The target was an Hsp20/alpha crystallin family protein, from the family of small heat shock chaperones. The site ran from its N-terminus across neighbouring strands and their loops, mixing acidic side chains with small hydrophobic patches.

Target sequence: MTSKTHLTESDPLVRRYDYGDAVIVAADLGVDDDRVAVDVVQDTAIVTRDDSPTDQYELPVPDGDSTRAFINNGVVTVEVSR

The starting binder, an antibody Fv: VH: QVQLQESGAEVMKPGASVKISCKATGYDFTRSVIEWMKQRPGGGLEYIGEIKPKSGETYYNEKFKGKATFTADTSSNTAYMQLSSLTSEDSAVYYCARDFNADIYWGQGTTLTVSS VL: DIELTQSPATLSVTPGDSVSLSCRASQSIRFYLHWYQQKSHEPPRLLIKYASKLMSGIPSRFSGSGSGTDFTLSINSVETEDFGMYFCGQAYYYPITFGGGTKLEIK

Here is the predicted structure of the unmutated complex.
Amino acid sequence: MTSKTHLTESDPLVRRYDYGDAVIVAADLGVDDDRVAVDVVQDTAIVTRDDSPTDQYELPVPDGDSTRAFINNGVVTVEVSR
Amino acid sequence: QVQLQESGAEVMKPGASVKISCKATGYDFTRSVIEWMKQRPGGGLEYIGEIKPKSGETYYNEKFKGKATFTADTSSNTAYMQLSSLTSEDSAVYYCARDFNADIYWGQGTTLTVSS
Amino acid sequence: DIELTQSPATLSVTPGDSVSLSCRASQSIRFYLHWYQQKSHEPPRLLIKYASKLMSGIPSRFSGSGSGTDFTLSINSVETEDFGMYFCGQAYYYPITFGGGTKLEIK
């Protein structure tokens, strides 16, 4: 049994924007900006919150040459560059 | 710098109880899970369970329900594991570990010897 | 419970050799597989999280690969400090479980 919450692009709180040389995936998680960690592994961004450090969100993201993630006003944003 | 300091080695008789402490420094104790592991001679590792220090929420591996009890004291940044009704099968090294997003730091271990 | 099977049980090598250690899960754990090193009289030390992410401070000669059920820890050009026990652990299913370990020893 897994404790991971899997988000999809069909989730109304998830948006994906494809700009050709970059893809932006954003998820409005309503979390405190400085209380999360984001790791990108393969095709998944793993978002960990401090009130659930072993319960994680998974956000599908494409592979790319470089990846950066940040959070602002409770919205986790993952930018994948080709 | 994350540090977990466990209490010292214990020698106990069968039937007794023991309480092992795990004092955390170098991070926000309320933002991580404390996991507990058992390593018997021969090297095998077993997960006992975990506690979320902020809420007091626990999870116990079914194998250790009734054996292990976790508590945490956020005022002293210390997690505790009590082992009850000790037998020789409880002789092992016990580790606490801080887990946040798989960034896992292990304490130095507490050796427990149970003998008559 | 997820069973993790590590092989070989013992690997005897000379410094400078490159080696691969195997960990197989009884069912898919996706990429939630972590690798630990344990030297004599020390606690385990996390080397790699999520199958392939090298932890800060771990030499680049260590790498991890795999997903699903089959995972590999690779050490390129083993150094004398690398001898010891290596464990895999999974955190996809409760309870968390560990492999039986691979001993890396000097030939």

Binder residues are marked HC (heavy chain) or LC (light chain) and numbered sequentially along each chain; unmarked residues are the target's. Every structure and effect described here was computed, not measured.

Round 1 tried HC N101→D in CDR-H3, where the asparagine hydrogen-bonded to D39, T48 and Q56. Engagement was predicted to be preserved, and the starting design remained the current lead. The aspartate kept only packing against A37, so those bonds seemed to add little on balance.

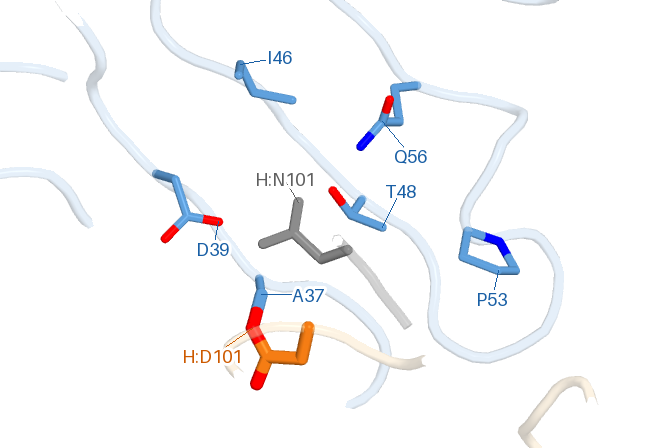
HC N101→D near A37, D39, T48 and Q56, with the old side chain gray, the new one orange and target residues blue. Each close-up shows one of several predicted models, with close polar atoms joined by dashes; the text follows the consensus of the predictions, so the two can differ.

Round 2 paired HC F100→V with HC N101→Y. The phenylalanine lay against A37, T48, D50 and P53, beside the asparagine's hydrogen bonds. The variant was predicted to associate more readily and became the current lead. The valine only grazed D50, but the tyrosine packed along R35–A37 and T48–D50 and bonded to the backbone of R35 and V36. Shrinking one side chain may have made room for the other, though neither swap was tested alone.

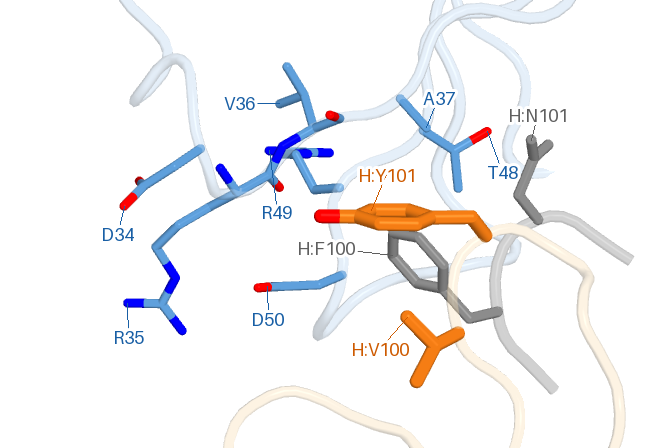
HC F100→V and HC N101→Y beside R35, V36, A37, T48 and D50.

Round 3 combined HC R31→S in CDR-H1 with LC Y92→L in CDR-L3. The arginine formed a salt bridge with D50, and the tyrosine packed on K4. The swaps were predicted to make binding far worse and were dropped. The serine merely rested against D50, while the leucine made backbone bonds along S3–T5. Losing either the charge pair or the ring could have been responsible.

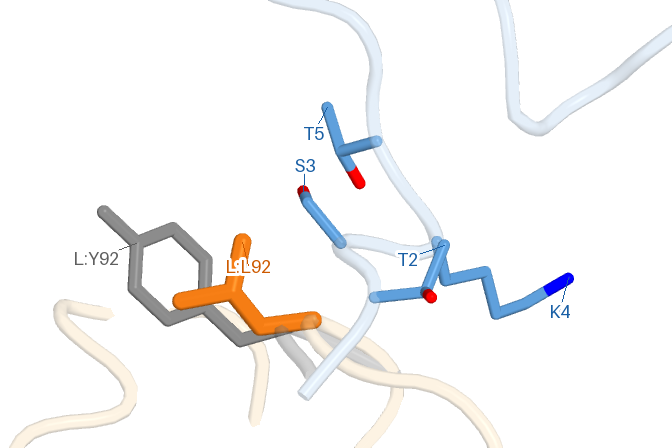
LC Y92→L beside T2, S3, K4 and T5.

Round 4 brought HC Y101→D together with LC R30→V and LC Y32→R in CDR-L1. The HC tyrosine covered the patch around A37, and both LC residues bonded to E58. Predicted engagement was severely impaired. The new arginine paired with E58, but the valine made no lasting contact. The aspartate sat near D39 and the arginine near K4, so like charges probably compounded the lost packing.

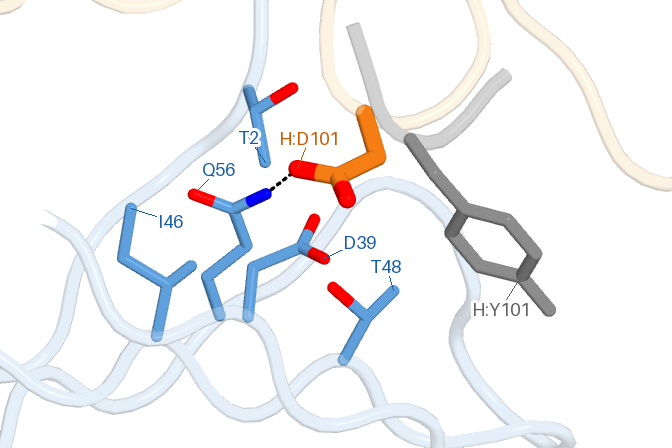
HC Y101→D near D39, T48 and Q56, with the old binder laid onto the new pose.

Round 5 tested LC R30→Y, LC Y50→V and LC Y94→F. These positions had supplied, respectively, a salt bridge to E58, CDR-L2 packing on V41 and I46, and hydrogen bonds to M1 and T54. The variant was expected to associate far less readily than the current lead. It had no reliable docked position, leaving the cause unresolved, although all three swaps removed a polar contact's side-chain partner.

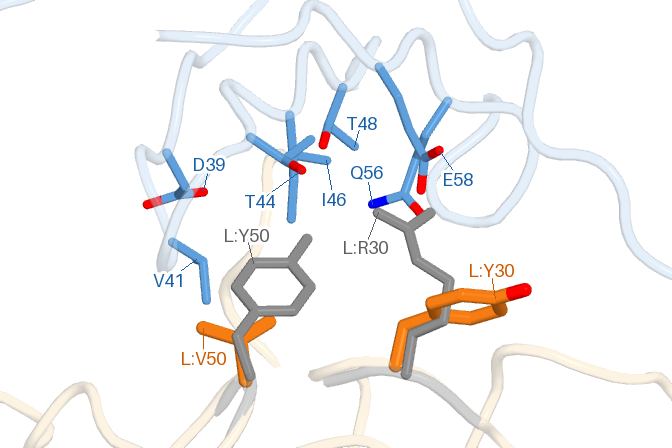
LC Y50→V and LC R30→Y near V41, I46, Q56 and E58, overlaid on the earlier design's pose.

Round 6 made LC R30→P, LC A91→L and LC Y92→N. The arginine reached T44 and E58, the alanine's backbone bonded to K4, and the tyrosine lay against K4. Modelled binding was much worse. The asparagine kept the tyrosine's contacts, but the proline held nothing steadily and the leucine only brushed T54. Several CDR-H2 contacts also vanished, suggesting that the whole Fv had shifted.

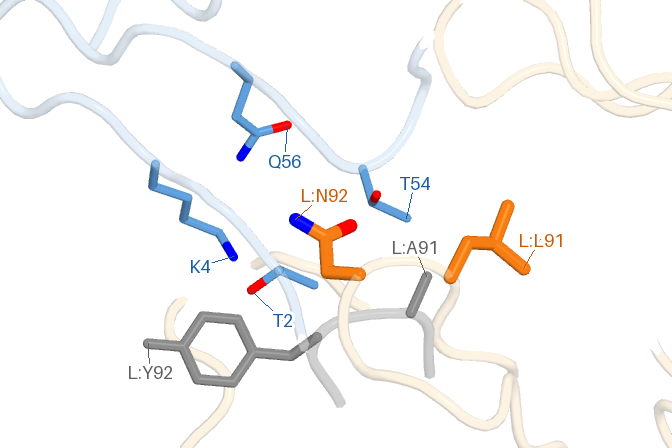
LC Y92→N and LC A91→L near T2, K4 and T54, with the old binder laid onto the new pose.

Round 7 joined HC S32→T to HC Y101→V. The serine skimmed D50 and D51, while the tyrosine bonded to the backbone of R35 and V36. Engagement was predicted to be impaired. The threonine packed on D51, but the valine reached only A37 and T48, probably being too short to span the patch.

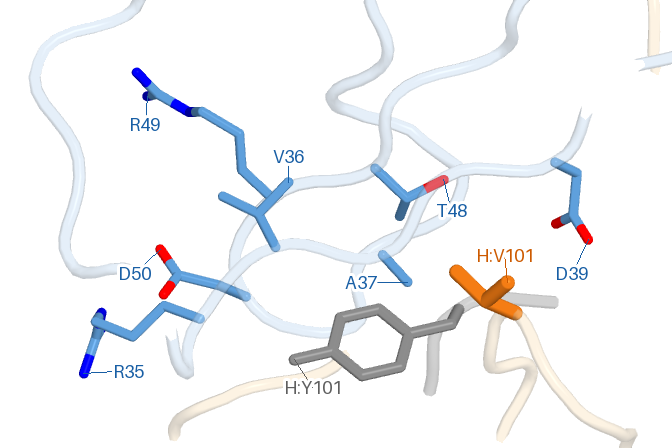
HC Y101→V beside R35, V36, A37 and T48.

Round 8 introduced LC F31→R, LC Y32→D and LC Y93→W. The phenylalanine covered V41, Q42, T44 and I46, and the tyrosines touched K4, I46 and E58, and M1 and T2, respectively. Predicted association fell far below the current lead's, and no dependable complex emerged. Two charges replacing rings beside I46 may have been costly.

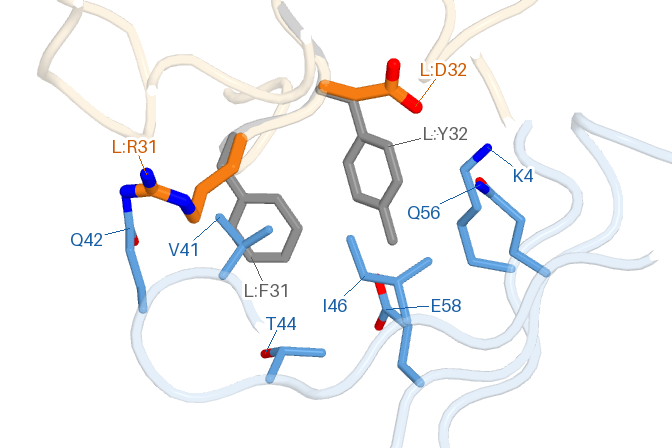
LC F31→R and LC Y32→D near K4, V41, I46 and E58, overlaid on the earlier design's pose.

Round 9 tried HC V100→N with HC Y101→R, replacing a light touch on D50 and the broad contact around A37. The pair was predicted to bind about as well and was not kept. The asparagine had no stable partner and the arginine hardly reached T48, so the contacts did not explain the result.

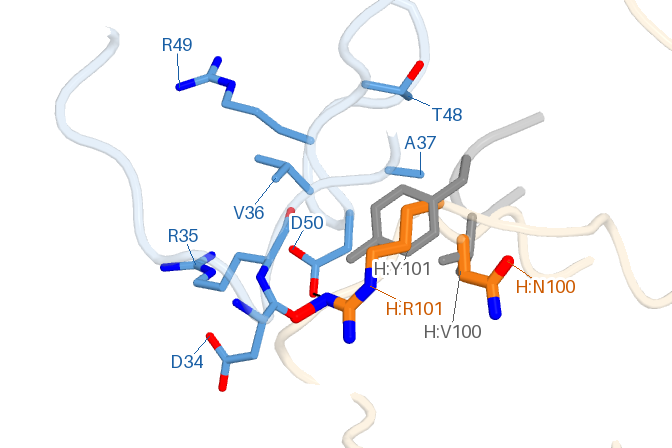
HC Y101→R and HC V100→N near R35, A37, T48 and D50.

Round 10 tested LC Y32→D alone. The tyrosine packed on K4, I46 and E58 and hydrogen-bonded to E58. Computed engagement was impaired. The aspartate gained a salt bridge with K4, which apparently could not replace the ring's packing and the bond to acidic E58.

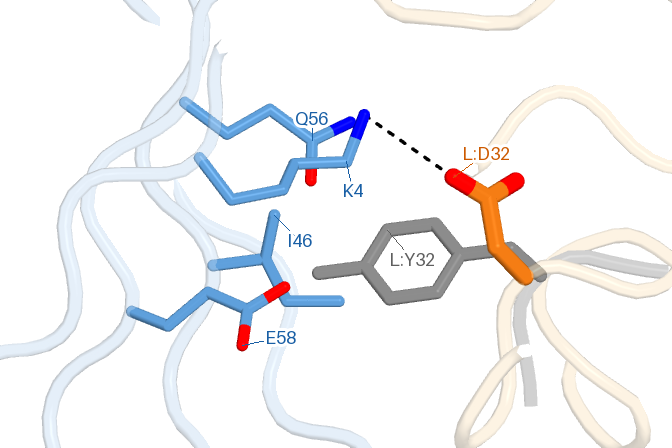
LC Y32→D among K4, I46, Q56 and E58.

Round 11 made the single swap LC Y94→D, where the tyrosine hydrogen-bonded to T54 and, through its backbone, to M1. The variant was predicted to associate more readily and became the current lead. The aspartate packed on M1 and T2 and bonded to their backbone, while HC E50 and HC Y59 also engaged M1. A short acid plausibly suited the backbone donors and positive charge of the N-terminus.

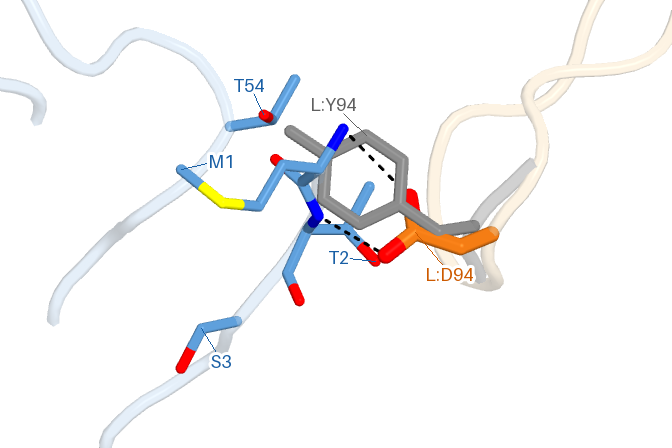
LC Y94→D near M1, T2, S3 and T54.

Round 12 combined HC R31→S, HC S32→Y and LC Y32→F. The arginine now paired with both D34 and D50, the serine skimmed D50 and D51, and the tyrosine bonded to E58. The swaps were predicted to make binding far worse, with no trustworthy placement. Lost polar contacts or crowding by the new HC ring were possible causes.

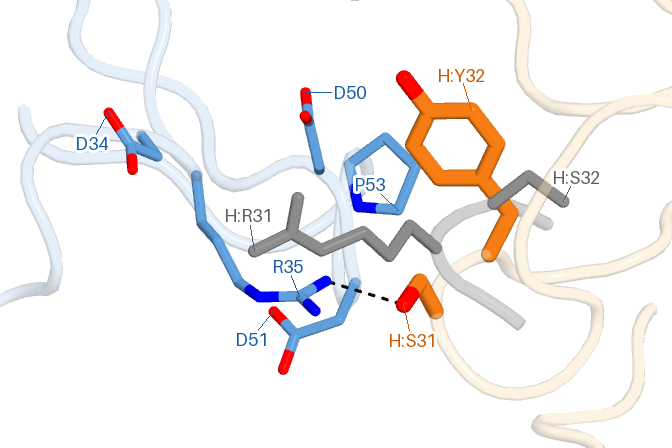
HC R31→S and HC S32→Y near D34, R35, D50 and D51.

Round 13 tried LC R30→K, LC Y32→T and LC Y50→M. The arginine paired with E58, and the tyrosines flanked I46 while bonding to E58 and Q56. Predicted engagement was greatly impaired, and the binding geometry was uncertain. Removing both rings seemed a likelier cause than the conservative lysine.

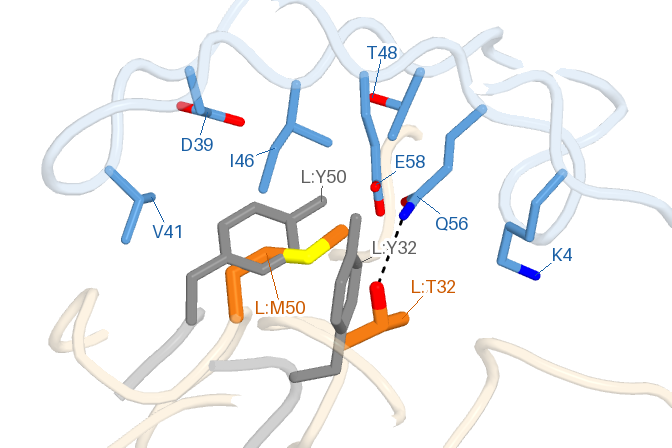
LC Y50→M and LC Y32→T around V41, I46, Q56 and E58.

Round 14 grouped HC R31→S, HC Y101→R and LC Y92→E, whose old side chains had met D34 and D50, the A37 patch, and K4, respectively. The variant was expected to associate about as readily as the current lead, which stayed. The new arginine lay along R35–A37 and paired with D50, and the glutamate paired with K4. These salt bridges may have offset the loss of HC R31.

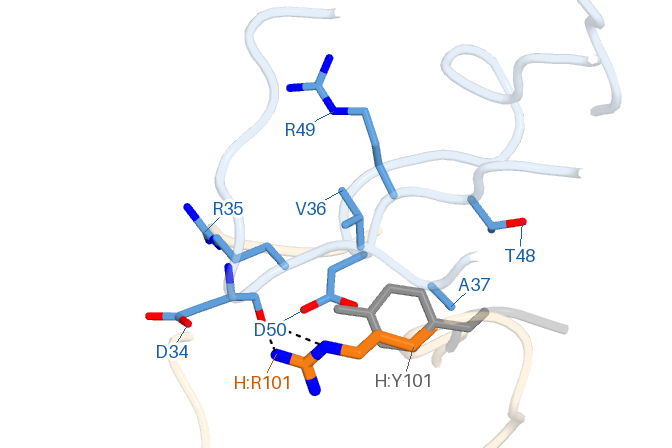
HC Y101→R beside D34, R35, A37 and D50.

Round 15 made LC R30→K, LC F31→V and LC Y93→S. The arginine paired with E58, the phenylalanine spread from V41 to I46, and the tyrosine grazed T2. The swaps were predicted to improve binding, and all three entered the current lead. The lysine kept the salt bridge, the valine touched only V41, and the serine still grazed T2. LC Y32 gained packing on E58, so smaller neighbours may have let it settle, but no single swap could be credited.

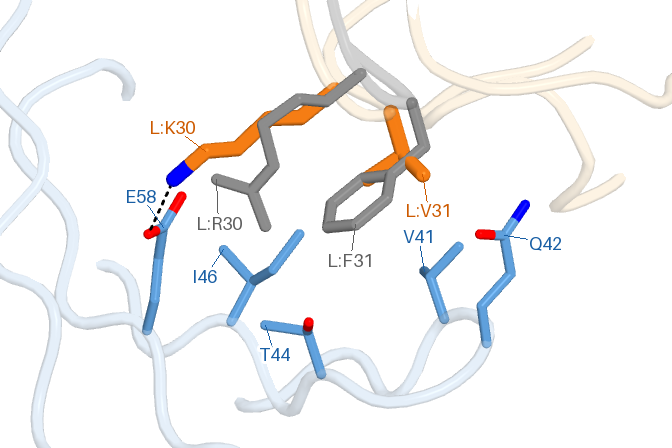
LC F31→V and LC R30→K near V41, I46 and E58.

Round 16 paired HC I34→M with HC A102→R. The isoleucine had no regular target contact, and the alanine brushed P53. Predicted engagement was preserved, and neither swap was kept. The methionine stayed out of contact, while the arginine packed on P53 and T54, a gain perhaps cancelled by HC R31 and HC Y101 each losing a contact.

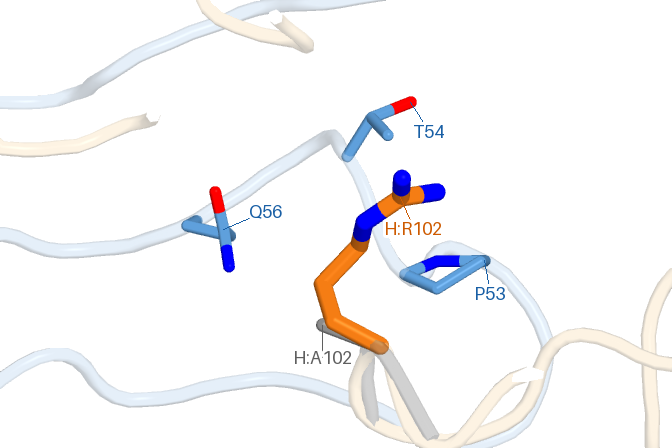
HC A102→R near P53, T54 and Q56.

Round 17 tested HC Y101→I with LC V31→N, replacing the ring over A37 and the valine against V41. The variant was predicted to associate far less readily and had no convincing bound arrangement. The branched isoleucine may have lacked reach, and the polar asparagine may have suited V41 poorly.

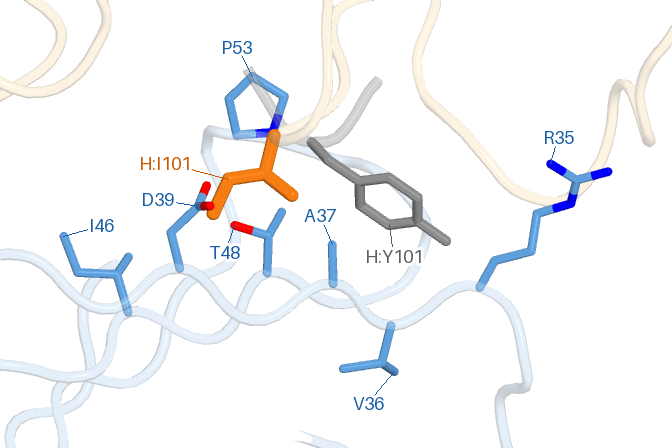
HC Y101→I near R35, V36, A37 and T48.

The best design overall came from round 15 and carried HC F100→V, HC N101→Y, LC R30→K, LC F31→V, LC Y93→S and LC Y94→D. It was predicted to bind far better than the start, with a confidently modelled interface.

Final sequence: VH: QVQLQESGAEVMKPGASVKISCKATGYDFTRSVIEWMKQRPGGGLEYIGEIKPKSGETYYNEKFKGKATFTADTSSNTAYMQLSSLTSEDSAVYYCARDVYADIYWGQGTTLTVSS VL: DIELTQSPATLSVTPGDSVSLSCRASQSIKVYLHWYQQKSHEPPRLLIKYASKLMSGIPSRFSGSGSGTDFTLSINSVETEDFGMYFCGQAYSDPITFGGGTKLEIK

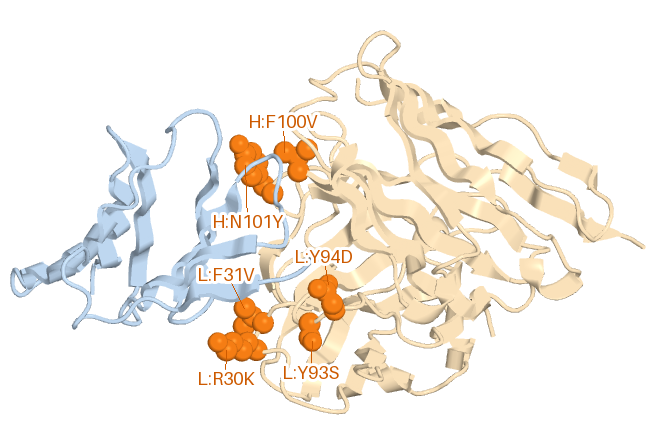
The final complex, with the target pale blue, the binder pale orange and side chains that differ from the start as orange spheres.

The predictions favored a long side chain at HC 101 over the patch around A37 and T48: tyrosine beside a small HC V100, with arginine tolerated in combinations. They favored aspartate at LC 94 against M1 and T2, and tyrosine at LC 32 between K4, I46 and E58. The leads all kept LC Y50 over V41 and I46, and positive charges facing the target's acids: HC R31 at D50, arginine or lysine at LC 30 by E58, and LC K49 at D39. Rings at LC 31 and LC 93 were dispensable.

The changes to avoid, judged mostly from combined swaps, were short branched residues at HC 101, losing the tyrosine at LC 32 or the charge at LC 30, and leaving D50 without a positive partner.